# Reading a nanobody interface with the phycocyanobilin lyase subunit CpcE

Target sequence: MLPQQLTWEQAIARLQGDDLQDRYYAAWYLGTVRDPRGVEPLLLALQDERDRTALGGYPLRRNAAKALGQIGDARAVPGLIEALTCTDFHVREEAAYALAQLGDKRAVDPLLALLQSREQEQPWEALIEALGQLQATEAEAAIRPFLNHPSERVRSAAAWVLYRFTQAEELTQILVALLAHSNSSLRQAALFDLAESGWVAGAPLLATADVALNLRINALKRLFDVALQLGWVPLAQVTAVILPQLEKLF

Starting nanobody: EVQLVESGGGVVQPGRSLRLSCAASGFTLSDYIMHWVRQAPGKGLEWIGNIDEGGTTIYNPSLKSLVTISRDDSTNTLYLQMNSLRAEDTAIYYCAREQRRRAVFPTGSYYWGKGTLVTVSS

Modelled complex:
């Protein structure tokens, strides 16, 4: 989804301009094309509060956090950590996802501190997922109460992250139950959370889930990649379990 | 099942206005950033704009004076209002749901609607 009409110079000029639409579009463009020259200007946009909405949101800050995560340059880590203190829930959420995407462990302590805060509603799913992707096993005790959170999405994130930390099989059953949920968005979330868990034995459940075919294929591919990353199961066994499930879907 | 079904396309005369609808089922529109995108014959995809969970809209700068994106949460329907249509606006128009961003979910992944054809012709 890329208009190929912007030069680098045009994107920076729009990002630094006076109009929200131009600034938002430029941040979106720089993130979409993953241009690392955009990191420093996007870090300025990440702090730019000129465009506060009537509901207290900061669309530019949110979009800058997203773009910095898409670019994937570790120079963004300190600025994204600062964005975790933004009053806009969606900016904090996007910063957490971006920090997870960057994979830099400097984010662990700030993310954990925010998870343990009781000041306001936090983006619990994003915080838990980020700590999981950062392999922050020291967060296990802080995450565990979220297995009882009223939100299914939060319980699902806690389950796959704690499964990665502990390999306790009962945690997969929370995820399996959500694959049968009447709400398709929750089924989709559970599908990808099972893939993130690295639970190779779950591959047949991913293949047959009541979720769109392309998403089932992507989840199986992700499970394969996660299983290789984790290394708990020999490659030959990962292949023998997952590849037949993928072949049935083509 | 997640579905996005665009409607309201057809043949229109230049200079007229048209409103496209995107009926969403299987999820709540206001939980996602929703996009409108078009593809003219023989051309690549062109991003029109989006609307975020809170209702804030952002547009492609080249189109921002011609289009308006809105959402009706009670009917779970996304709209694209297009004004002063020209022949170059002939395209298949898609709505797209931006997948919720996860660190490991592919960046830029979207769930696409089926598309609706708009032909601007005299």
């Amino acid at each position: 989804m890329l208009p190929q009409q912007l030069t680098w110079e045009q994107a920076i000029a729009r990002l630094q301009g006076d109009d929200l639409q131009d600034r938002y579009y430029a941040a979106w463009y720089l993130g979409t094309v993953r241009d690392p020259r955009g990191v420093e200007p996007l870090l300025l946009a990440l702090q730019d509060e000129r465009d506060r909405t009537a509901l207290g949101g900061y669309p530019l800050r949110r979009n800058a956090a997203k773009a910095l995560g898409q670019i994937g340059d570790a120079r963004a880590v300190p600025g994204l950590i600062e964005a975790l203190t933004c009053t806009d829930f969606h900016v904090r959420e996007e910063a957490a996802y971006a920090l997870a995407q960057l994979g830099d462990k400097r984010a662990v302590d700030p993310l954990l501190a925010l998870l343990q805060s009781r000041e306001q509603e936090q983006p619990w799913e994003a915080l838990i997922e980020a700590l999981g992707q950062l392999q922050a096993t020291e967060a296990e005790a802080a995450i565990r109460p979220f297995l009882n959170h009223p939100s299914e999405r939060v319980r699902s994130a806690a389950a796959w992250v704690l499964y990665r930390f502990t390999q306790a099989e009962e945690l997969t059953q929370i995820l399996v139950a959500l694959l049968a949920h009447s709400n398709s968005s929750l089924r989709q979330a559970a599908l990808f959370d099972l893939a993130e868990s690295g639970w190779v034995a779950g591959a047949p459940l991913l293949a047959t889930a009541d979720v769109a075919l392309n998403l089932r294929i992507n989840a199986l591919k992700r499970l394969f990649d996660v299983a290789l990353q984790l290394g708990w199961v020999p490659l030959a066994q990962v292949t023998a379990v997952i590849l037949p499930q993928l072949e049935k879907l083509f | 099942e997640v579905q996005l079904v665009e409607s309201g396309g057809g043949v229109v005369q230049p200079g007229r206005s048209l409103r496209l609808s995107c009926a969403a089922s299987g999820f709540t529109l206001s939980d996602y950033i929703m996009h409108w995108v078009r593809q003219a014959p023989g051309k690549g995809l062109e991003w029109i704009g989006n609307i975020d969970e809170g209702g804030t809209t952002i547009y492609n700068p080249s189109l921002k004076s011609l289009v308006t994106i809105s959402r009706d949460d009670s009917t779970n329907t996304l709209y694209l209002q297009m004004n002063s249509l020209r022949a170059e606006d002939t395209a298949i128009y898609y709505c797209a749901r931006e997948q919720r961003r996860r660190a490991v979910f592919p960046t830029g992944s979207y769930y696409w609607g089926k598309g609706t054809l708009v032909t601007v012709s005299s």

The target is CpcE, a subunit of the cyanobacterial lyase that attaches phycocyanobilin to the phycocyanin alpha subunit. The site is mostly helical and rich in charges, with target R62, K66 and R153 alongside acids such as E94, E125 and E129 and aromatics such as Y24, Y25 and F192.

All structures here are computed, and binding outcomes reflect a model's assessment of each interface, not measurements. Numbering runs sequentially along each chain, without an antibody scheme, and every change is in the binder.

## CDR3 and its neighbors on the target

The first variant makes F105->R, replacing a ring that rests against target F192. Summary for F105->R: a predicted neutral change, so the start remains the current lead. The arginine finds no lasting partner, and binder V104 loses contact with target E196. Both contacts seem dispensable here.

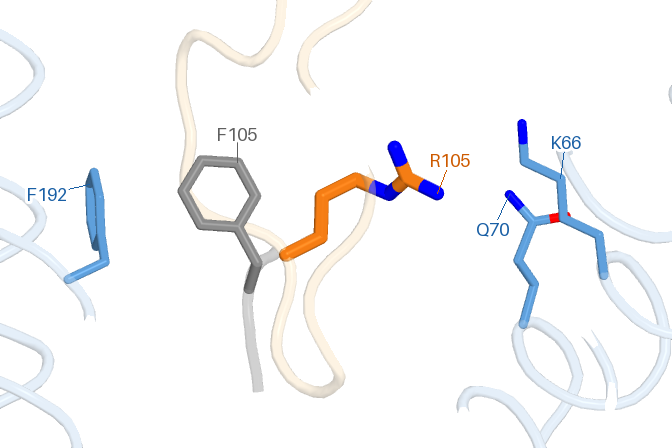
F105->R near target K66, Q70 and F192, with the old side chain gray, the new one orange and target residues blue. Only one of the repeated predictions is pictured each time, with dashes for its possible hydrogen bonds; some don't hold up in repeat predictions, and the text doesn't count them.

Next, E98->N removes an acid that forms a salt bridge with target K66. Predicted call: it greatly reduces binding. The model cannot place this binder with confidence. A shorter, uncharged amide cannot form that ion pair, which may be anchoring the loop.

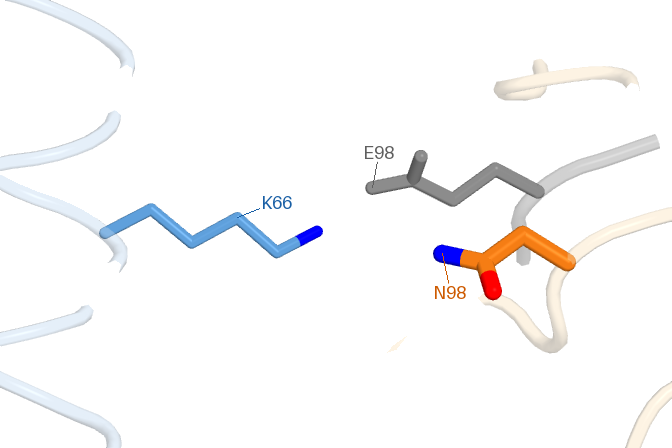
E98->N beside target K66.

R101->T replaces an arginine that only grazes target Y97. The change largely spares predicted affinity and is not kept. Threonine brushes target K66 and Y97, while binder V104 loses target E196. In this pose, the arginine apparently has little to give up.

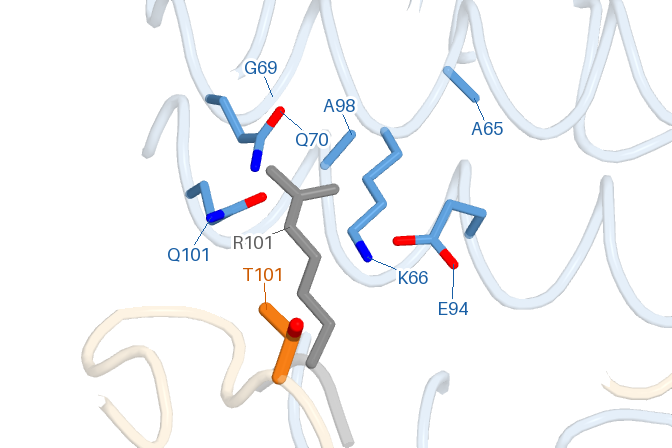
R101->T among target residues including K66, E94 and Q101.

## The edge near target N183 and S185

G26->N changes a CDR1 glycine in glancing contact with target N183. Its effect on predicted binding is positive, and this variant becomes the current lead. The asparagine has no consistent target partner, so its contacts don't explain the gain.

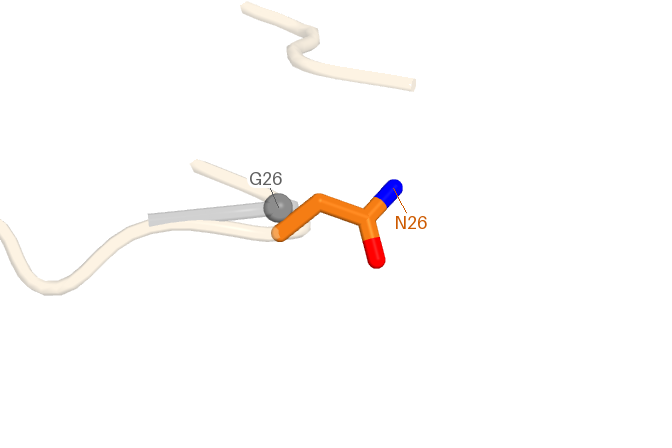
G26->N, with the old binder overlaid on the new pose and no target residue close enough to draw.

R97->Y replaces an arginine at the base of CDR3 that hydrogen bonds to target S185. In summary, it is a predicted setback. The tyrosine merely skims target S185 and Q188, probably because a rigid ring cannot position a hydrogen bond donor as the flexible arginine does.

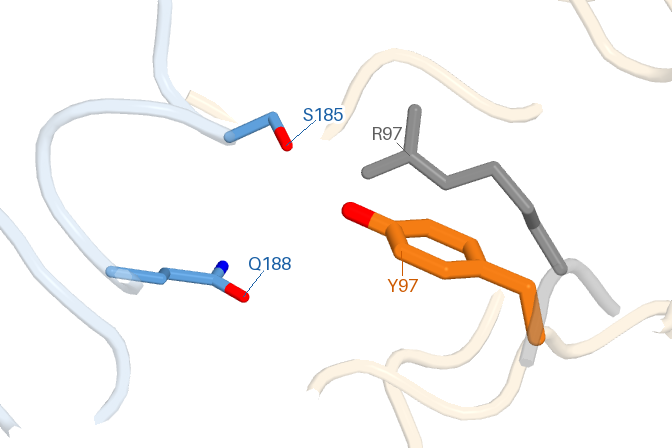
R97->Y beside target S185 and Q188.

## CDR2 and the charged stretch of CDR3

The next variant combines T57->S, Y59->S and R100->S. In the current lead, binder T57 makes a backbone hydrogen bond to target Q21, and Y59 leans on the same residue. Binder R100 forms salt bridges with target E93 and E125 while lying against the like-charged R153.

The predicted call is a sharp reduction in binding. No reliable pose emerges. Losing aromatic packing and ion pairs together could be responsible, but the three changes can't be separated.

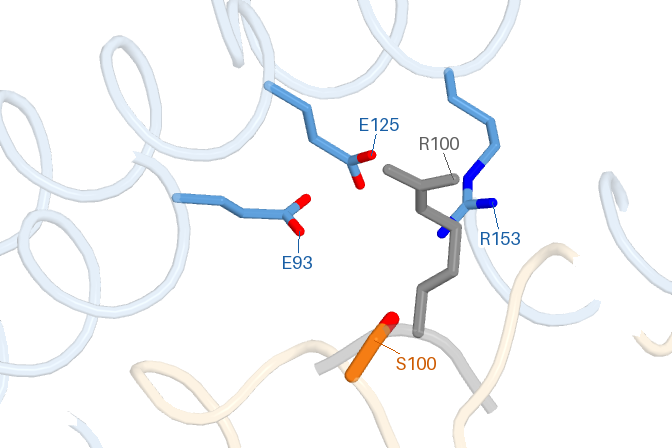
R100->S near target E93, E125 and R153.

G54->T, Y59->W and R100->T revisit two of those positions and add a glycine that lightly touches target L55. Together they compromise predicted affinity.

Binder T54 now meets target H90 and W59 keeps the Q21 contact, but T100 has no stable partner. Elsewhere, binder E53, K64 and R97 lose target H90, D22 and S185, respectively. The new packing apparently fails to offset these losses.

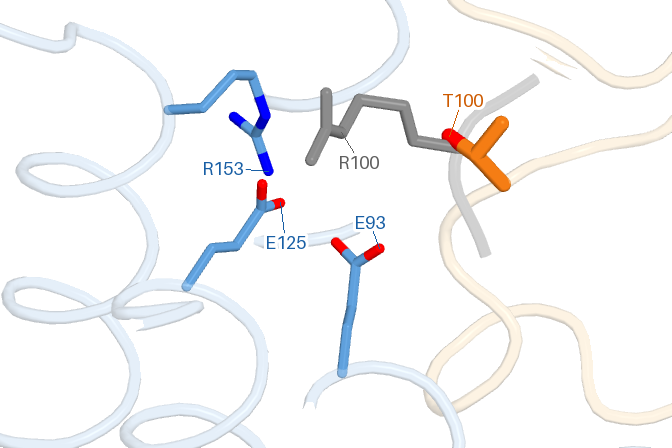
R100->T near target E93, E125 and R153.

E98->R reverses the charge paired with target K66. The effect on modelled binding is strongly negative, and the binder's placement becomes uncertain. Arginine would probably repel the lysine, but since neutral asparagine also fares badly, the missing salt bridge is the simpler explanation.

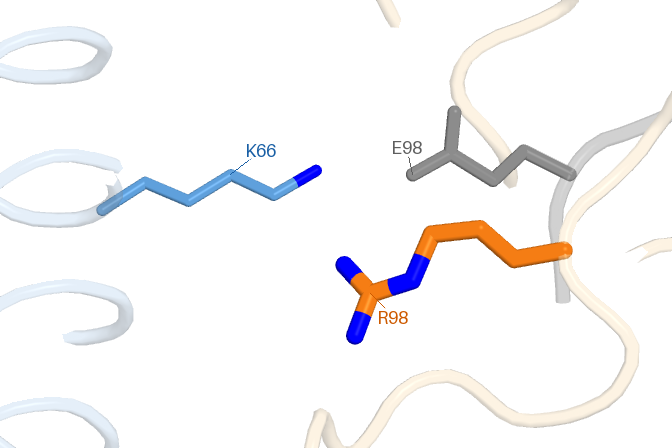
E98->R beside target K66.

I33->V, T57->Y and R101->P come together. Binder I33, in CDR1, grazes target R62, and T57 holds target Q21 through the backbone. Binder R101 is more engaged in the current lead than at the start: it lies against target E94 and Y97, with a salt bridge to E94, a backbone hydrogen bond to Y97 and a hydrogen bond to Q101.

Summary for this trio: a large predicted setback. The Q21 bond survives, but V33 and P101 have no lasting contacts. Binder E53, R97 and A103 also lose target H90, S185 and Y97, respectively. Proline removes a charge and constrains the loop, making it a plausible but unisolated cause.

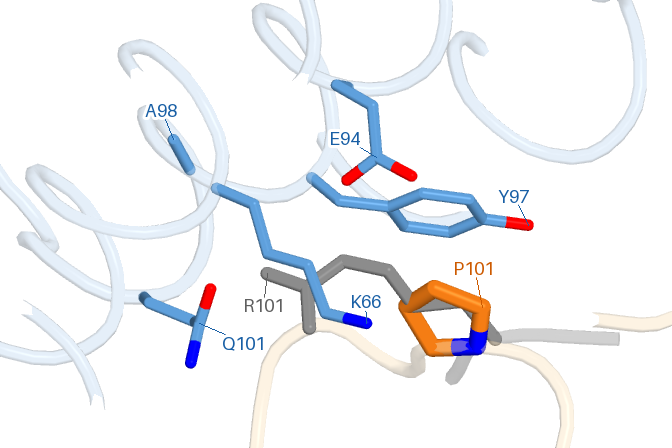
R101->P among target K66, E94, Y97, A98 and Q101.

Now take T57->S, R100->D and F105->D. The old residues contact target Q21, the E93/E125/R153 cluster, and F192 plus R222, respectively. Predicted call: the set reduces binding.

Binder S57 retains the backbone bond, D100 pairs with target R153 but sits near the like-charged E125, and D105 hydrogen bonds to target N218. Binder P61 and R102 gain contacts, while E53 and A103 lose some. At position 100, an acid may simply trade one repulsion for another.

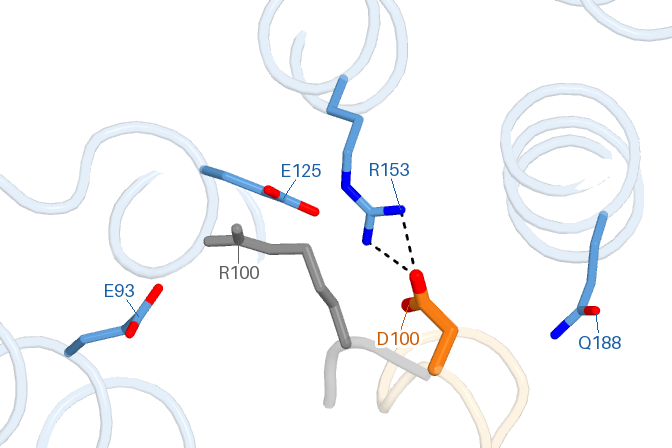
R100->D near target E93, E125, R153 and Q188.

## CDR3 around target F192 and E129

S109->L replaces a serine with no persistent target contact. The change boosts predicted affinity, so the current lead now carries N26 and L109. Leucine has no regular partner either, while binder R100 loses target E93 and A103 loses target Y97. The contacts don't account for the gain, though an effect on loop shape is possible.

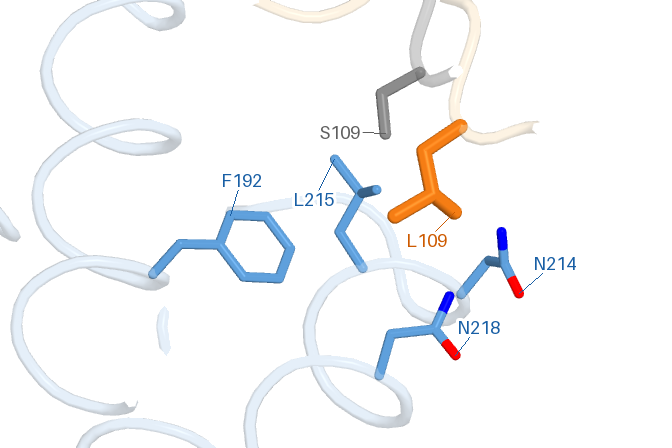
S109->L near target F192, N214, L215 and N218.

The next variant makes D52->E, R101->P and P106->G. Binder D52 forms a salt bridge with target R62, R101 engages target E94, Y97 and Q101, and P106 has no steady partner. The combined effect on predicted binding is negative.

Binder E52 only brushes target P59, R62 and N63, and G106 grazes target Q101. Binder P101 and L109 settle against target F192, and Q99 hydrogen bonds to target Q188. This rearrangement may not repay two lost salt bridges.

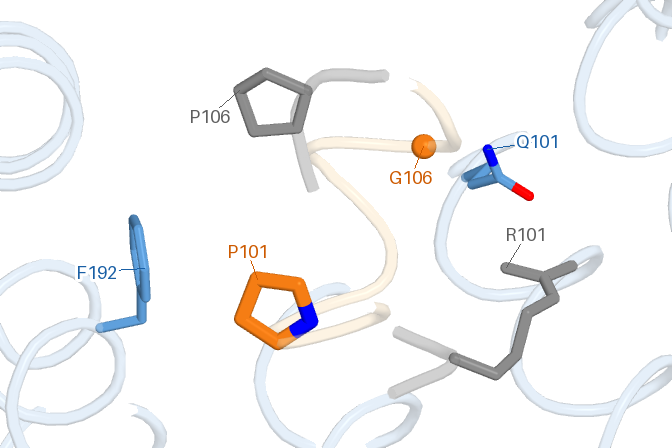
R101->P and P106->G near target Q101 and F192, with the old binder overlaid on the new pose.

T57->S, R100->Q and R101->F alter the residues that meet target Q21, E125/R153 and E94/Y97/Q101, respectively. In summary, they are a predicted setback.

The Q21 bond persists, but binder Q100 scarcely reaches target R153. Binder F101 lies against target Q188, A189 and F192, while Y111 gains target Q188 and A103 loses its backbone bond to target E129. Removing two positive charges probably suits this acidic patch poorly.

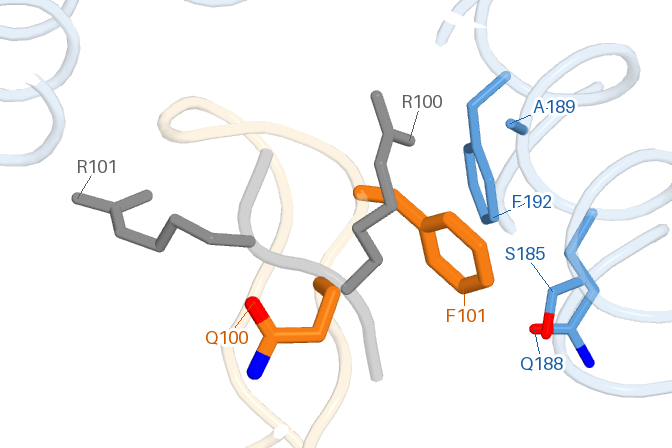
R101->F and R100->Q near target S185, Q188, A189 and F192, with the old binder overlaid on the new pose.

Another variant combines N26->G, A103->G and G108->I. Binder N26 grazes target N183, and G108 has no consistent contact. Binder A103 makes backbone hydrogen bonds to target Q101 and E129 and rests against the latter. Predicted call: the set enhances binding, and it becomes the current lead.

The restored G26 still grazes N183, G103 keeps only the E129 bond, and I108 has no stable partner. Binder R102 gains packing with target E125 and a hydrogen bond to S156, and V2 meets target S185. Binder V104 and F105 leave target R222 and F192, respectively. CDR3 may be seated better, but no single change can take the credit.

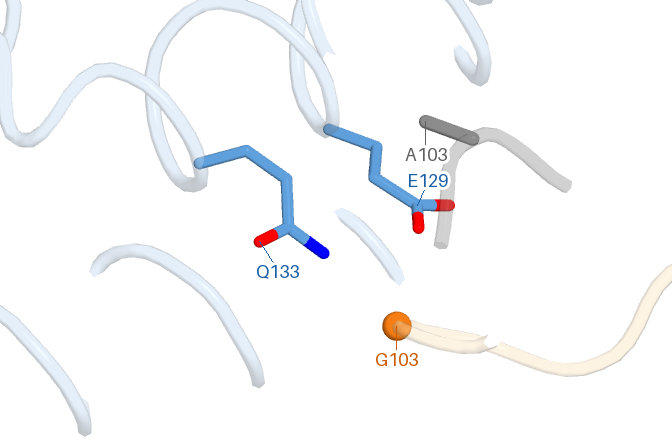
A103->G near target E129 and Q133, with the old binder overlaid on the new pose.

## The whole interface

That variant is the best overall, with far better predicted binding than the start. Position 26 is glycine again, leaving A103->G, G108->I and S109->L as the net changes.

Final nanobody: EVQLVESGGGVVQPGRSLRLSCAASGFTLSDYIMHWVRQAPGKGLEWIGNIDEGGTTIYNPSLKSLVTISRDDSTNTLYLQMNSLRAEDTAIYYCAREQRRRGVFPTILYYWGKGTLVTVSS

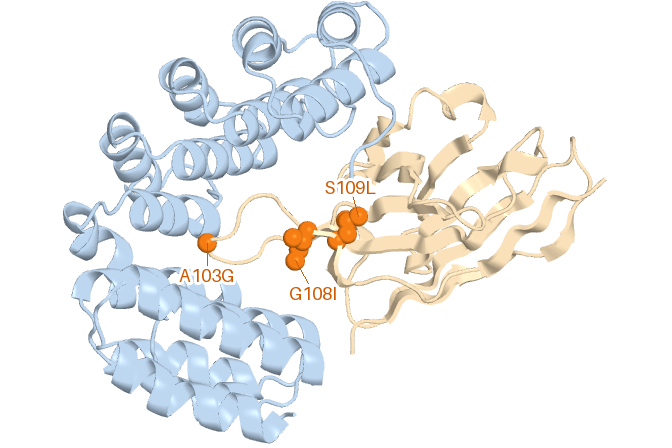
The final complex, with the target pale blue, the binder pale orange and side chains that differ from the start as orange spheres.

The predictions favor matched charges and well-placed polar groups. The clearest cases are binder E98 facing target K66 and binder R97 reaching target S185. The final model also pairs binder D52 and E53 with target R62, K64 with target D19 and D22, R100 with target E94, and R102 with target E125, E129 and D193.

Around these, nonpolar binder residues W47, I58 and P61 cover the target's Y24/Y25 patch, and binder Y110 and Y111 meet target Q188. The backbone bond from position 57 to target Q21 accommodates several side chains. In CDR3, the predictions favor leucine at 109 and, as a combination, glycine at 103 with isoleucine at 108.

They argue against neutralizing or reversing E98 and against tyrosine at 97. Replacing R100 or putting proline at 101 also looks unfavorable, although that evidence comes only from combined changes.